# Reshaping a minibinder on a FAS1-like dehydratase domain

The binder covered an exposed β-strand of the target, a neighboring proline-rich loop and a scattering of arginines. That target was a FAS1-like dehydratase domain-containing protein from unclassified Betaproteobacteria. Nothing was tested at the bench: all structures and binding effects were model predictions.

Target sequence: MELSNATEYRPVYDWAYATVGDAASPVTVEISADKILQYAAAQRDTNPVYQRDAGNALGVPPVMVRVYAPLRRRELVAEKGALYPNHPTPAVHWRCRVMENLRVGEHITSVTRVHDKYLRNGRHFISWQVEARRGSDTVALFEYVNLWDRGRPEDKNR

Starting binder, 81 residues: MIFEFEFSPEKLEEYNDELFDELIDLMMKLEKKFMKKGEREKAEQFFDAMYARLFFPKYKTKEEYKKAAERIIKEMEKFLK

In silico complex, binder last:
């Protein structure tokens, strides 16, 4: 009788393991007035449209796309049965495109995926994309590129 | 489209590879410092906030880009002391 320990093995989600098209399960977030007020306060944004006194006219700051369409890299990695890398993965690119005005109370469904992976100047990168939808309409796209490299020669850059 | 924002250290690489490499090395060091504290996600939030505040785009020349990159490098170095 052979003993199996295979169920304890979980690969690291390194660059070679990552596959374009890998995706986390969708997540749905309701746009909350409380979150808008908290976000504006944290940023010291005094625009009246983002204050309690705006009432039913309370606006949704476009940069809050990261709140209602979160980047779910860790969830994606876990859903693939893998371990998140144990080395730094700093962001090197950030792009946000919001196509439509959003309103408090709307439900936004988003999917995080590996959009691309590439090698540049000896460094490995993963391009992540979050596509946010209201029903069938894409209302925002968020792109985030991380260095995804176990290591490279440190003497090259110092 | 009602809003578009882009920050890319890769534009620095287009003008000066050394500044891009220096920025990346500092980001690696800073994230590692936060990881030792068990605060990796906080480092990611810090980078996003710093990029949004220090590099929010109005730069039209290579020299403006270089000055902005040098400023963000100095801010990151303060956290590494």
């Amino acid at each position: 009788m052979e003993l199996s320990n295979a169920t304890e093995y979980r690969p690291v989600y390194d660059w070679a393991y990552a596959t374009v098209g890998d995706a986390a399960s969708p997540v749905t977030v309701e746009i909350s007035a409380d979150k808008i007020l908290q976000y504006a306060a944290a940023q010291r944004d005094t625009n009246p449209v983002y204050q309690r006194d705006a009432g039913n006219a309370l606006g949704v700051p476009p940069v809050m796309v990261r709140v209602y369409a979160p980047l779910r890299r860790r969830e994606l990695v876990a859903e693939k049965g893998a371990l998140y890398p144990n080395h730094p993965t700093p962001a090197v690119h950030w792009r946000c495109r919001v196509m439509e005005n959003l309103r408090v109370g709307e439900h936004i469904t988003s999917v995080t995926r590996v959009h691309d992976k590439y090698l540049r100047n000896g460094r490995h990168f993963i391009s992540w994309q979050v596509e946010a939808r209201r029903g069938s309409d894409t209302v925002a796209l968020f792109e985030y590129v991380n260095l995804w490299d176990r290591g490279r020669p440190e003497d090259k850059n110092r | 489209m009602i809003f578009e924002f882009e920050f890319s250290p890769e534009k620095l690489e287009e003008y000066n590879d050394e500044l891009f490499d220096e920025l990346i090395d500092l980001m690696m060091k800073l994230e590692k410092k936060f990881m030792k504290k068990g605060e990796r996600e906080k480092a990611e939030q810090f980078f996003d906030a710093m990029y949004a505040r220090l590099f929010f785009p109005k730069y039209k020349t290579k020299e403006e880009y270089k000055k902005a990159a040098e400023r963000i490098i100095k801010e990151m170095e303060k956290f590494l002391k």

The binder's N-terminal strand paired with the target's strand, and its helices lay across the surrounding surface. Each mutant was built on, and compared with, the best design so far, called the working design. Swapped positions always belong to the binder, and their contact partners to the target.

## The helices and the target's loops

The first mutant combined E to D at position 13, I to V at 24, E to P at 31 and R to K at 53. It was predicted to bind far worse, and no reliable complex emerged. The binder's E31 had hydrogen-bonded to the backbone of target T89. Proline cannot make that side-chain bond and disrupts helices, so it was a plausible culprit.

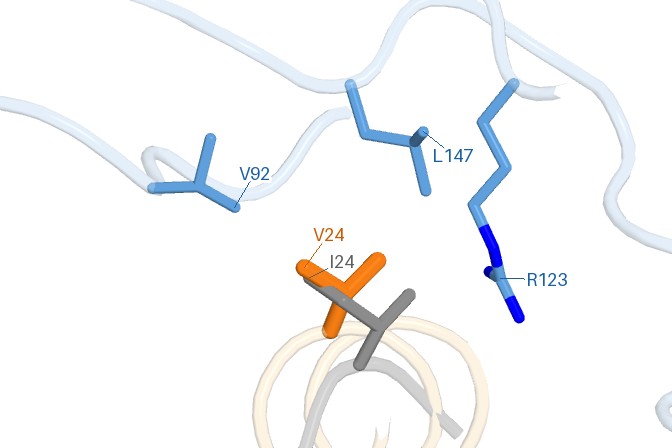
I to V at position 24 near target V92, R123 and L147, with the old side chain gray, the new one orange and target residues blue. Dashes in these pictures mark polar contacts in a single prediction; a bond that most other predictions lack is treated as absent in the text.

Swapping F to M at position 5, E to D at 6 and R to V at 40 also sharply reduced predicted binding, leaving the binder's placement uncertain. Its R40 had rested against target Y84 and hydrogen-bonded to T89 and the backbone of P85 and H87. Valine has neither the reach nor the donors for that.

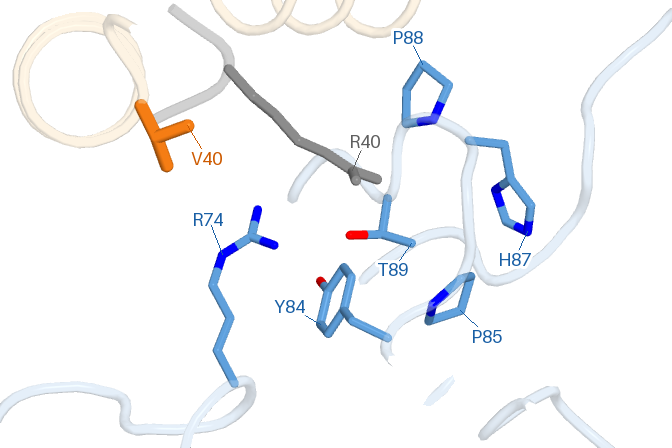
R to V at position 40, with target R74, Y84, P85, H87 and T89.

## The paired strands and their flanks

With F to Y at position 5, E to R at 13 and K to E at 32, predicted binding was essentially unchanged. The tyrosine kept the backbone bond to target C96 and added a hydrogen bond to R66. Position 13, however, traded its salt bridge with R120 for a like-charge encounter, so the effects may have cancelled.

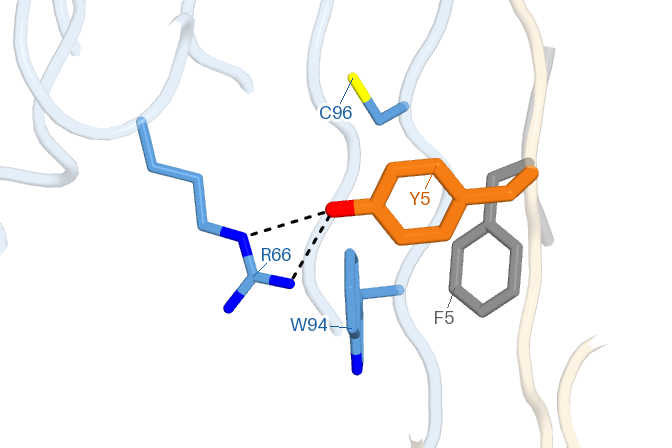
F to Y at position 5, with target R66, W94 and C96.

I to H at position 2, E to Q at 13 and I to V at 24 likewise made little difference in silico. The histidine touched target M99 but lost the backbone bond to V98. Glutamine still hydrogen-bonded to R120, suggesting that a salt bridge there was dispensable.

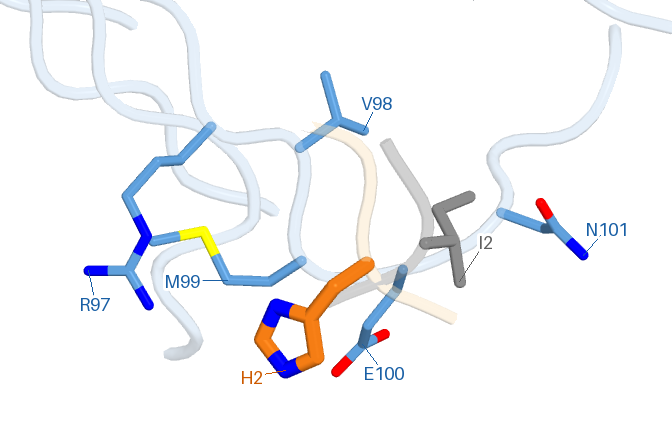
I to H at position 2, beside target R97 through N101.

The next mutant carried M to Y at position 1, Q to D at 45 and A to H at 49, and was predicted to stabilize the complex. The tyrosine lay against target M99 as well as R97, and the histidine reached Q43, which alanine had not. The aspartate found no lasting partner. Broader coverage may explain the gain, and this became the working design.

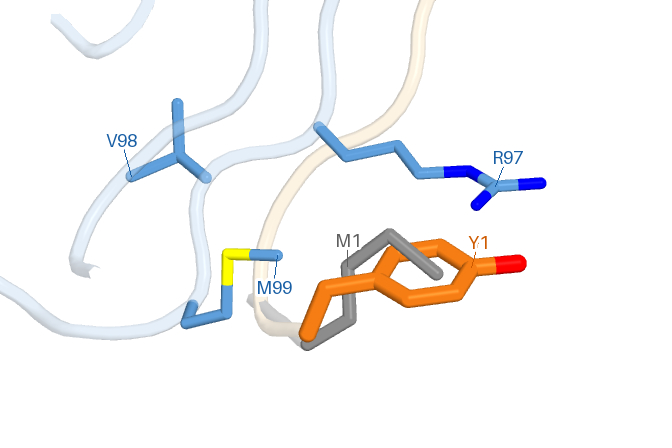
M to Y at position 1, with target R97, V98 and M99.

Predicted binding held level after F to M at position 5, I to L at 24 and F to L at 47, so the working design stayed. Methionine preserved the contact with target W94 and the backbone bond to C96, while L24 sat more snugly against V92, R123 and L147. Position 5 apparently did not require a ring.

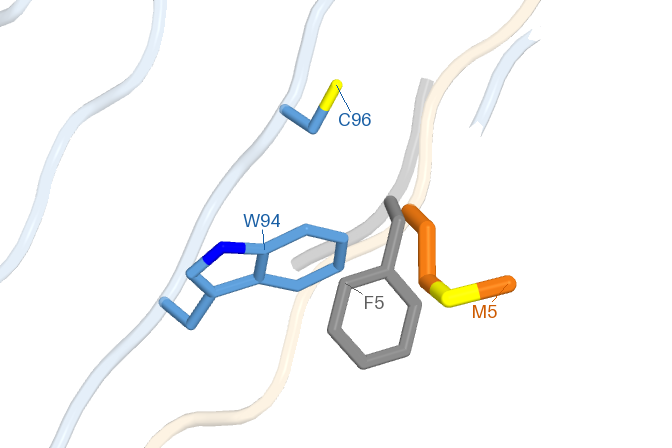
F to M at position 5, with target W94 and C96.

F to N at position 3, E to Y at 10, F to L at 20 and M to Q at 27 were together predicted to impair binding. Asparagine kept the strand pairing but lost side-chain contact with target C96 and V98, and position 10 gave up its salt bridge to R120. These losses seemingly outweighed L20 reaching target V92 and Q27 bonding to the backbone of A91.

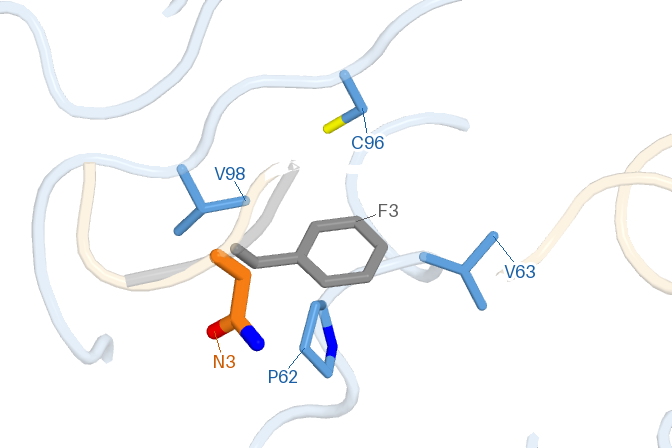
F to N at position 3, with target P62, V63, C96 and V98.

A mutant with Y to M at position 1, F to K at 5 and R to G at 40 badly underperformed in silico. It yielded no trustworthy arrangement to inspect. Lysine would put a charge beside target W94, and glycine would remove the arginine's hydrogen bonds while loosening its helix. Either could have been costly.

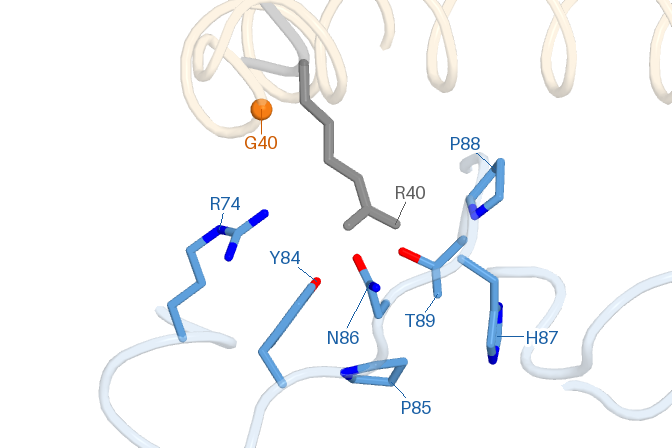
R to G at position 40, with target R74 and Y84 through T89.

Changing F to Y at position 3, F to H at 5 and E to M at 44 was predicted to destabilize the complex severely, and again the model could not place the binder with confidence. Its E44 had formed salt bridges with target R73 and R74, which methionine cannot do. Histidine also offered a more polar surface to W94.

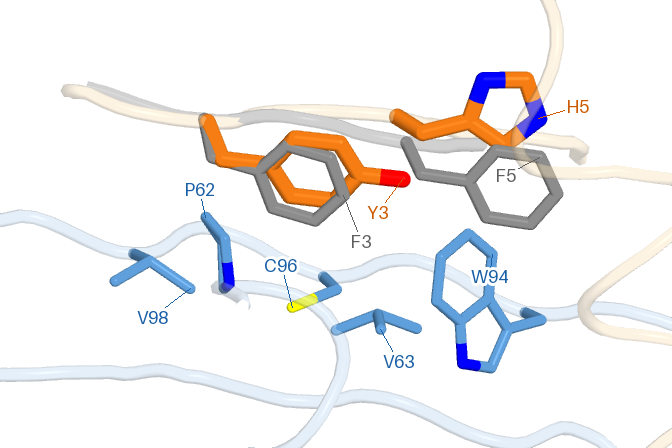
F to Y at position 3 and F to H at 5, with target P62, V63, W94, C96 and V98.

F to Y at position 3, E to D at 6 and P to L at 9 improved predicted binding, and all were carried forward. The tyrosine remained against target P62 and V98, the aspartate gained a salt bridge to R95, and leucine took over proline's contact with V92. In hindsight, the second mutant's other swaps had now both been tolerated elsewhere, casting suspicion on its loss of R40.

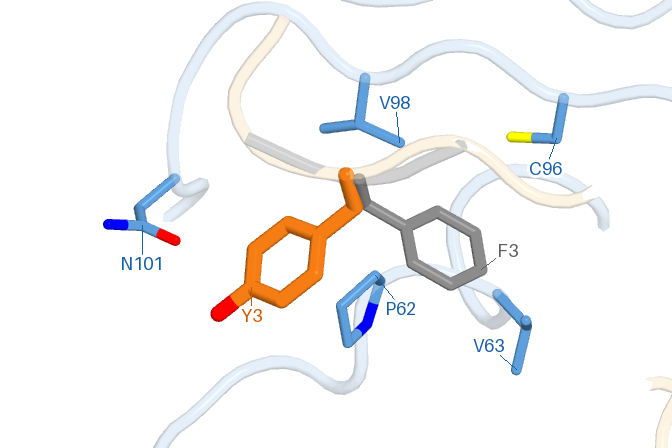
F to Y at position 3, with target P62, V63, C96, V98 and N101.

## The helical face and the strand tip

The mutant with F to L at position 20, I to N at 24 and F to M at 47 was predicted to bind much worse. Position 24 shifted from target R123 to P90, and position 47 lost touch with P90. Such modest changes hardly explained the drop. Valine and leucine had been tolerated at 24, so polar asparagine may have disturbed a site that needed a hydrophobe.

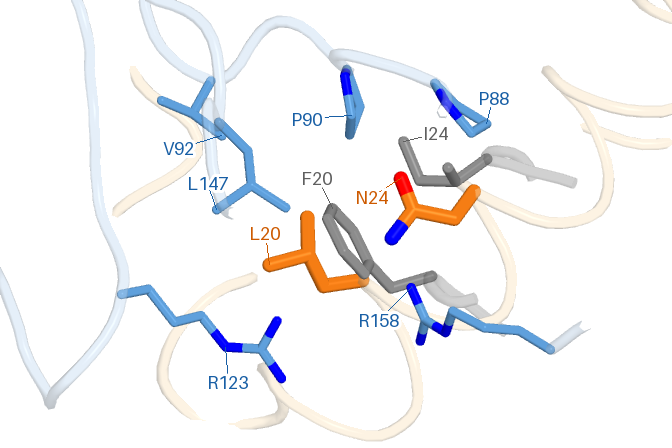
I to N at position 24 and F to L at 20, with the old binder overlaid on the new pose near target P90, V92, R123 and L147.

Predicted binding also fell steeply with I to V at position 2, E to D at 31, E to S at 41 and E to K at 44. Valine kept isoleucine's contacts, and position 41 had no consistent partner before or after. The shorter aspartate lost the bond to target T89, however, and lysine abandoned the salt bridges with R73 and R74. Reversing a charge beside those arginines was a likely liability.

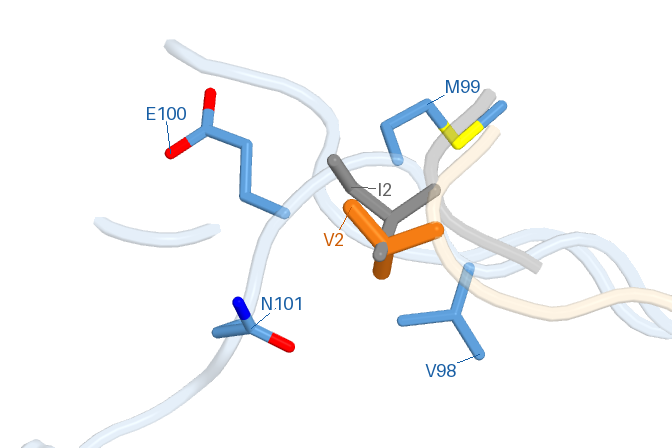
I to V at position 2, with target V98, M99, E100 and N101.

Y to S at position 1, F to Y at 5, M to N at 35 and A to Q at 52 made a mutant that underperformed in silico. Serine still bonded to target R97 but no longer covered M99, and asparagine lost methionine's hold on N86, H87 and P88. The glutamine engaged nothing consistently. Since Y5 kept its strand contacts and had been tolerated earlier, the lost packing seemed the likelier cause.

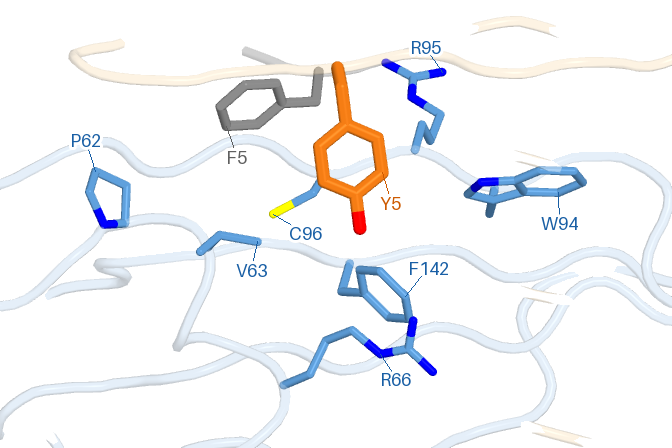
F to Y at position 5, with target R66, W94, R95 and C96.

The combination of Y to I at position 1, L to F at 9 and E to Y at 31 was predicted to impair binding. Isoleucine lost the hydrogen bond to target R97 and the contact with M99, while phenylalanine stayed on V92. Y31 spread across P88, T89 and P90, but bonded to T89 without the glutamate's backbone interaction. Wider contact did not rescue the set.

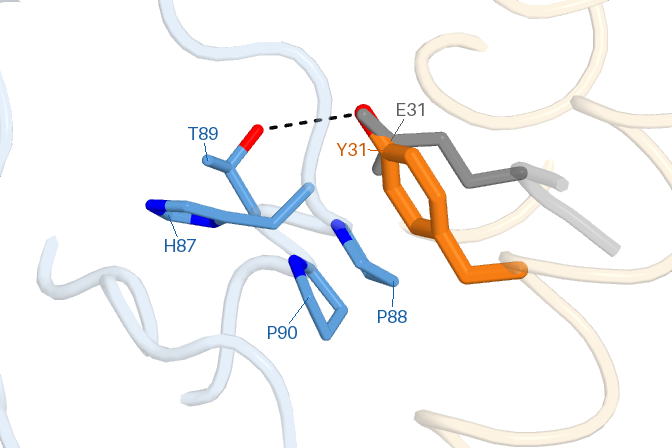
E to Y at position 31, with target H87, P88, T89 and P90.

D to K at position 21, M to E at 27, M to I at 28 and K to E at 32 were predicted to improve binding greatly, giving a new working design. The binder's E27 hydrogen-bonded to the backbone of target A91, I28 nestled against P88, P90 and R152, and E32 formed a salt bridge with R152. Position 21 lost its bridge to R123. E32 had appeared earlier in a neutral mutant without reaching R152, so any benefit probably depended on the accompanying residues.

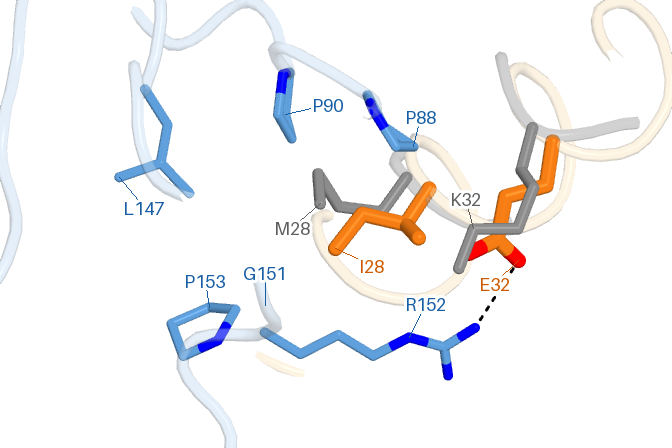
M to I at position 28 and K to E at 32, with target P88, P90, L147 and R152.

Predicted binding was reduced by I to K at position 2, I to L at 24 and Y to F at 51. Lysine kept the backbone pairing but lost side-chain contact with target V98 and N101, while leucine stayed on P90. The binder's Y51 had bonded to the backbone of target V63 and R66 and also touched V65, W94 and F142. Phenylalanine retained only W94, suggesting that the hydroxyl had anchored the ring.

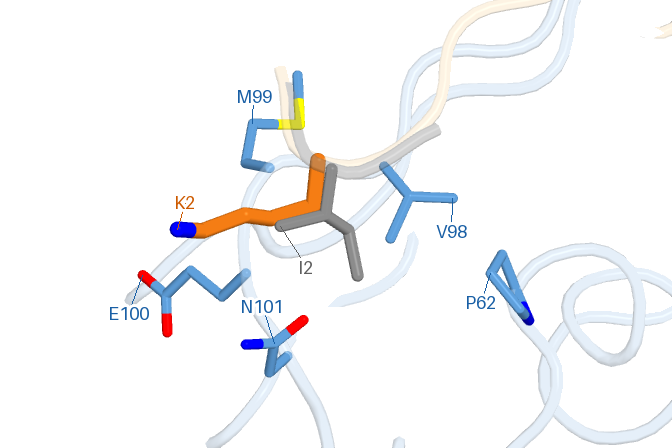
I to K at position 2, with target P62 and V98 through N101.

## The whole interface

The best design overall arose from the swaps at positions 21, 27, 28 and 32, on top of those retained at 1, 45 and 49 and at 3, 6 and 9. It was predicted to bind far better than the start, with a confidently modelled interface.

Final binder: YIYEFDFSLEKLEEYNDELFKELIDLEIKLEEKFMKKGEREKAEDFFDHMYARLFFPKYKTKEEYKKAAERIIKEMEKFLK

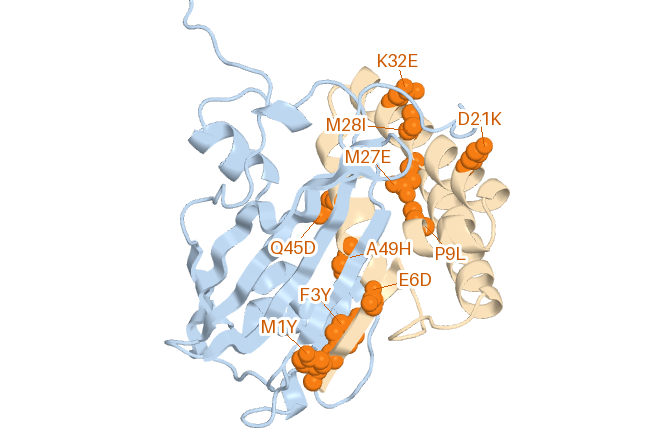
The final complex, with the target pale blue, the binder pale orange and side chains differing from the start as orange spheres.

Because swaps came in groups, individual preferences remained inferences. The predictions favored a binder strand paired with target W94, C96 and V98, carrying tyrosine at 1, an aromatic at 3 and an aromatic or methionine at 5. Over the target's proline-rich loop, they favored hydrophobes at binder positions 24, 28 and 35, with E27, E31 and R40 bonding to the loop's backbone. Binder Y51 supplied both a ring and a hydroxyl beside target V63 and R66.

Around these anchors, the models favored acidic side chains at binder positions 6, 10, 32 and 44, facing target R95, R120, R152 and R74 respectively. They argued against lysine or histidine at 5, asparagine at 3, 24 or 35, proline at 31, and removing R40, the acid at 44 or the hydroxyl at 51.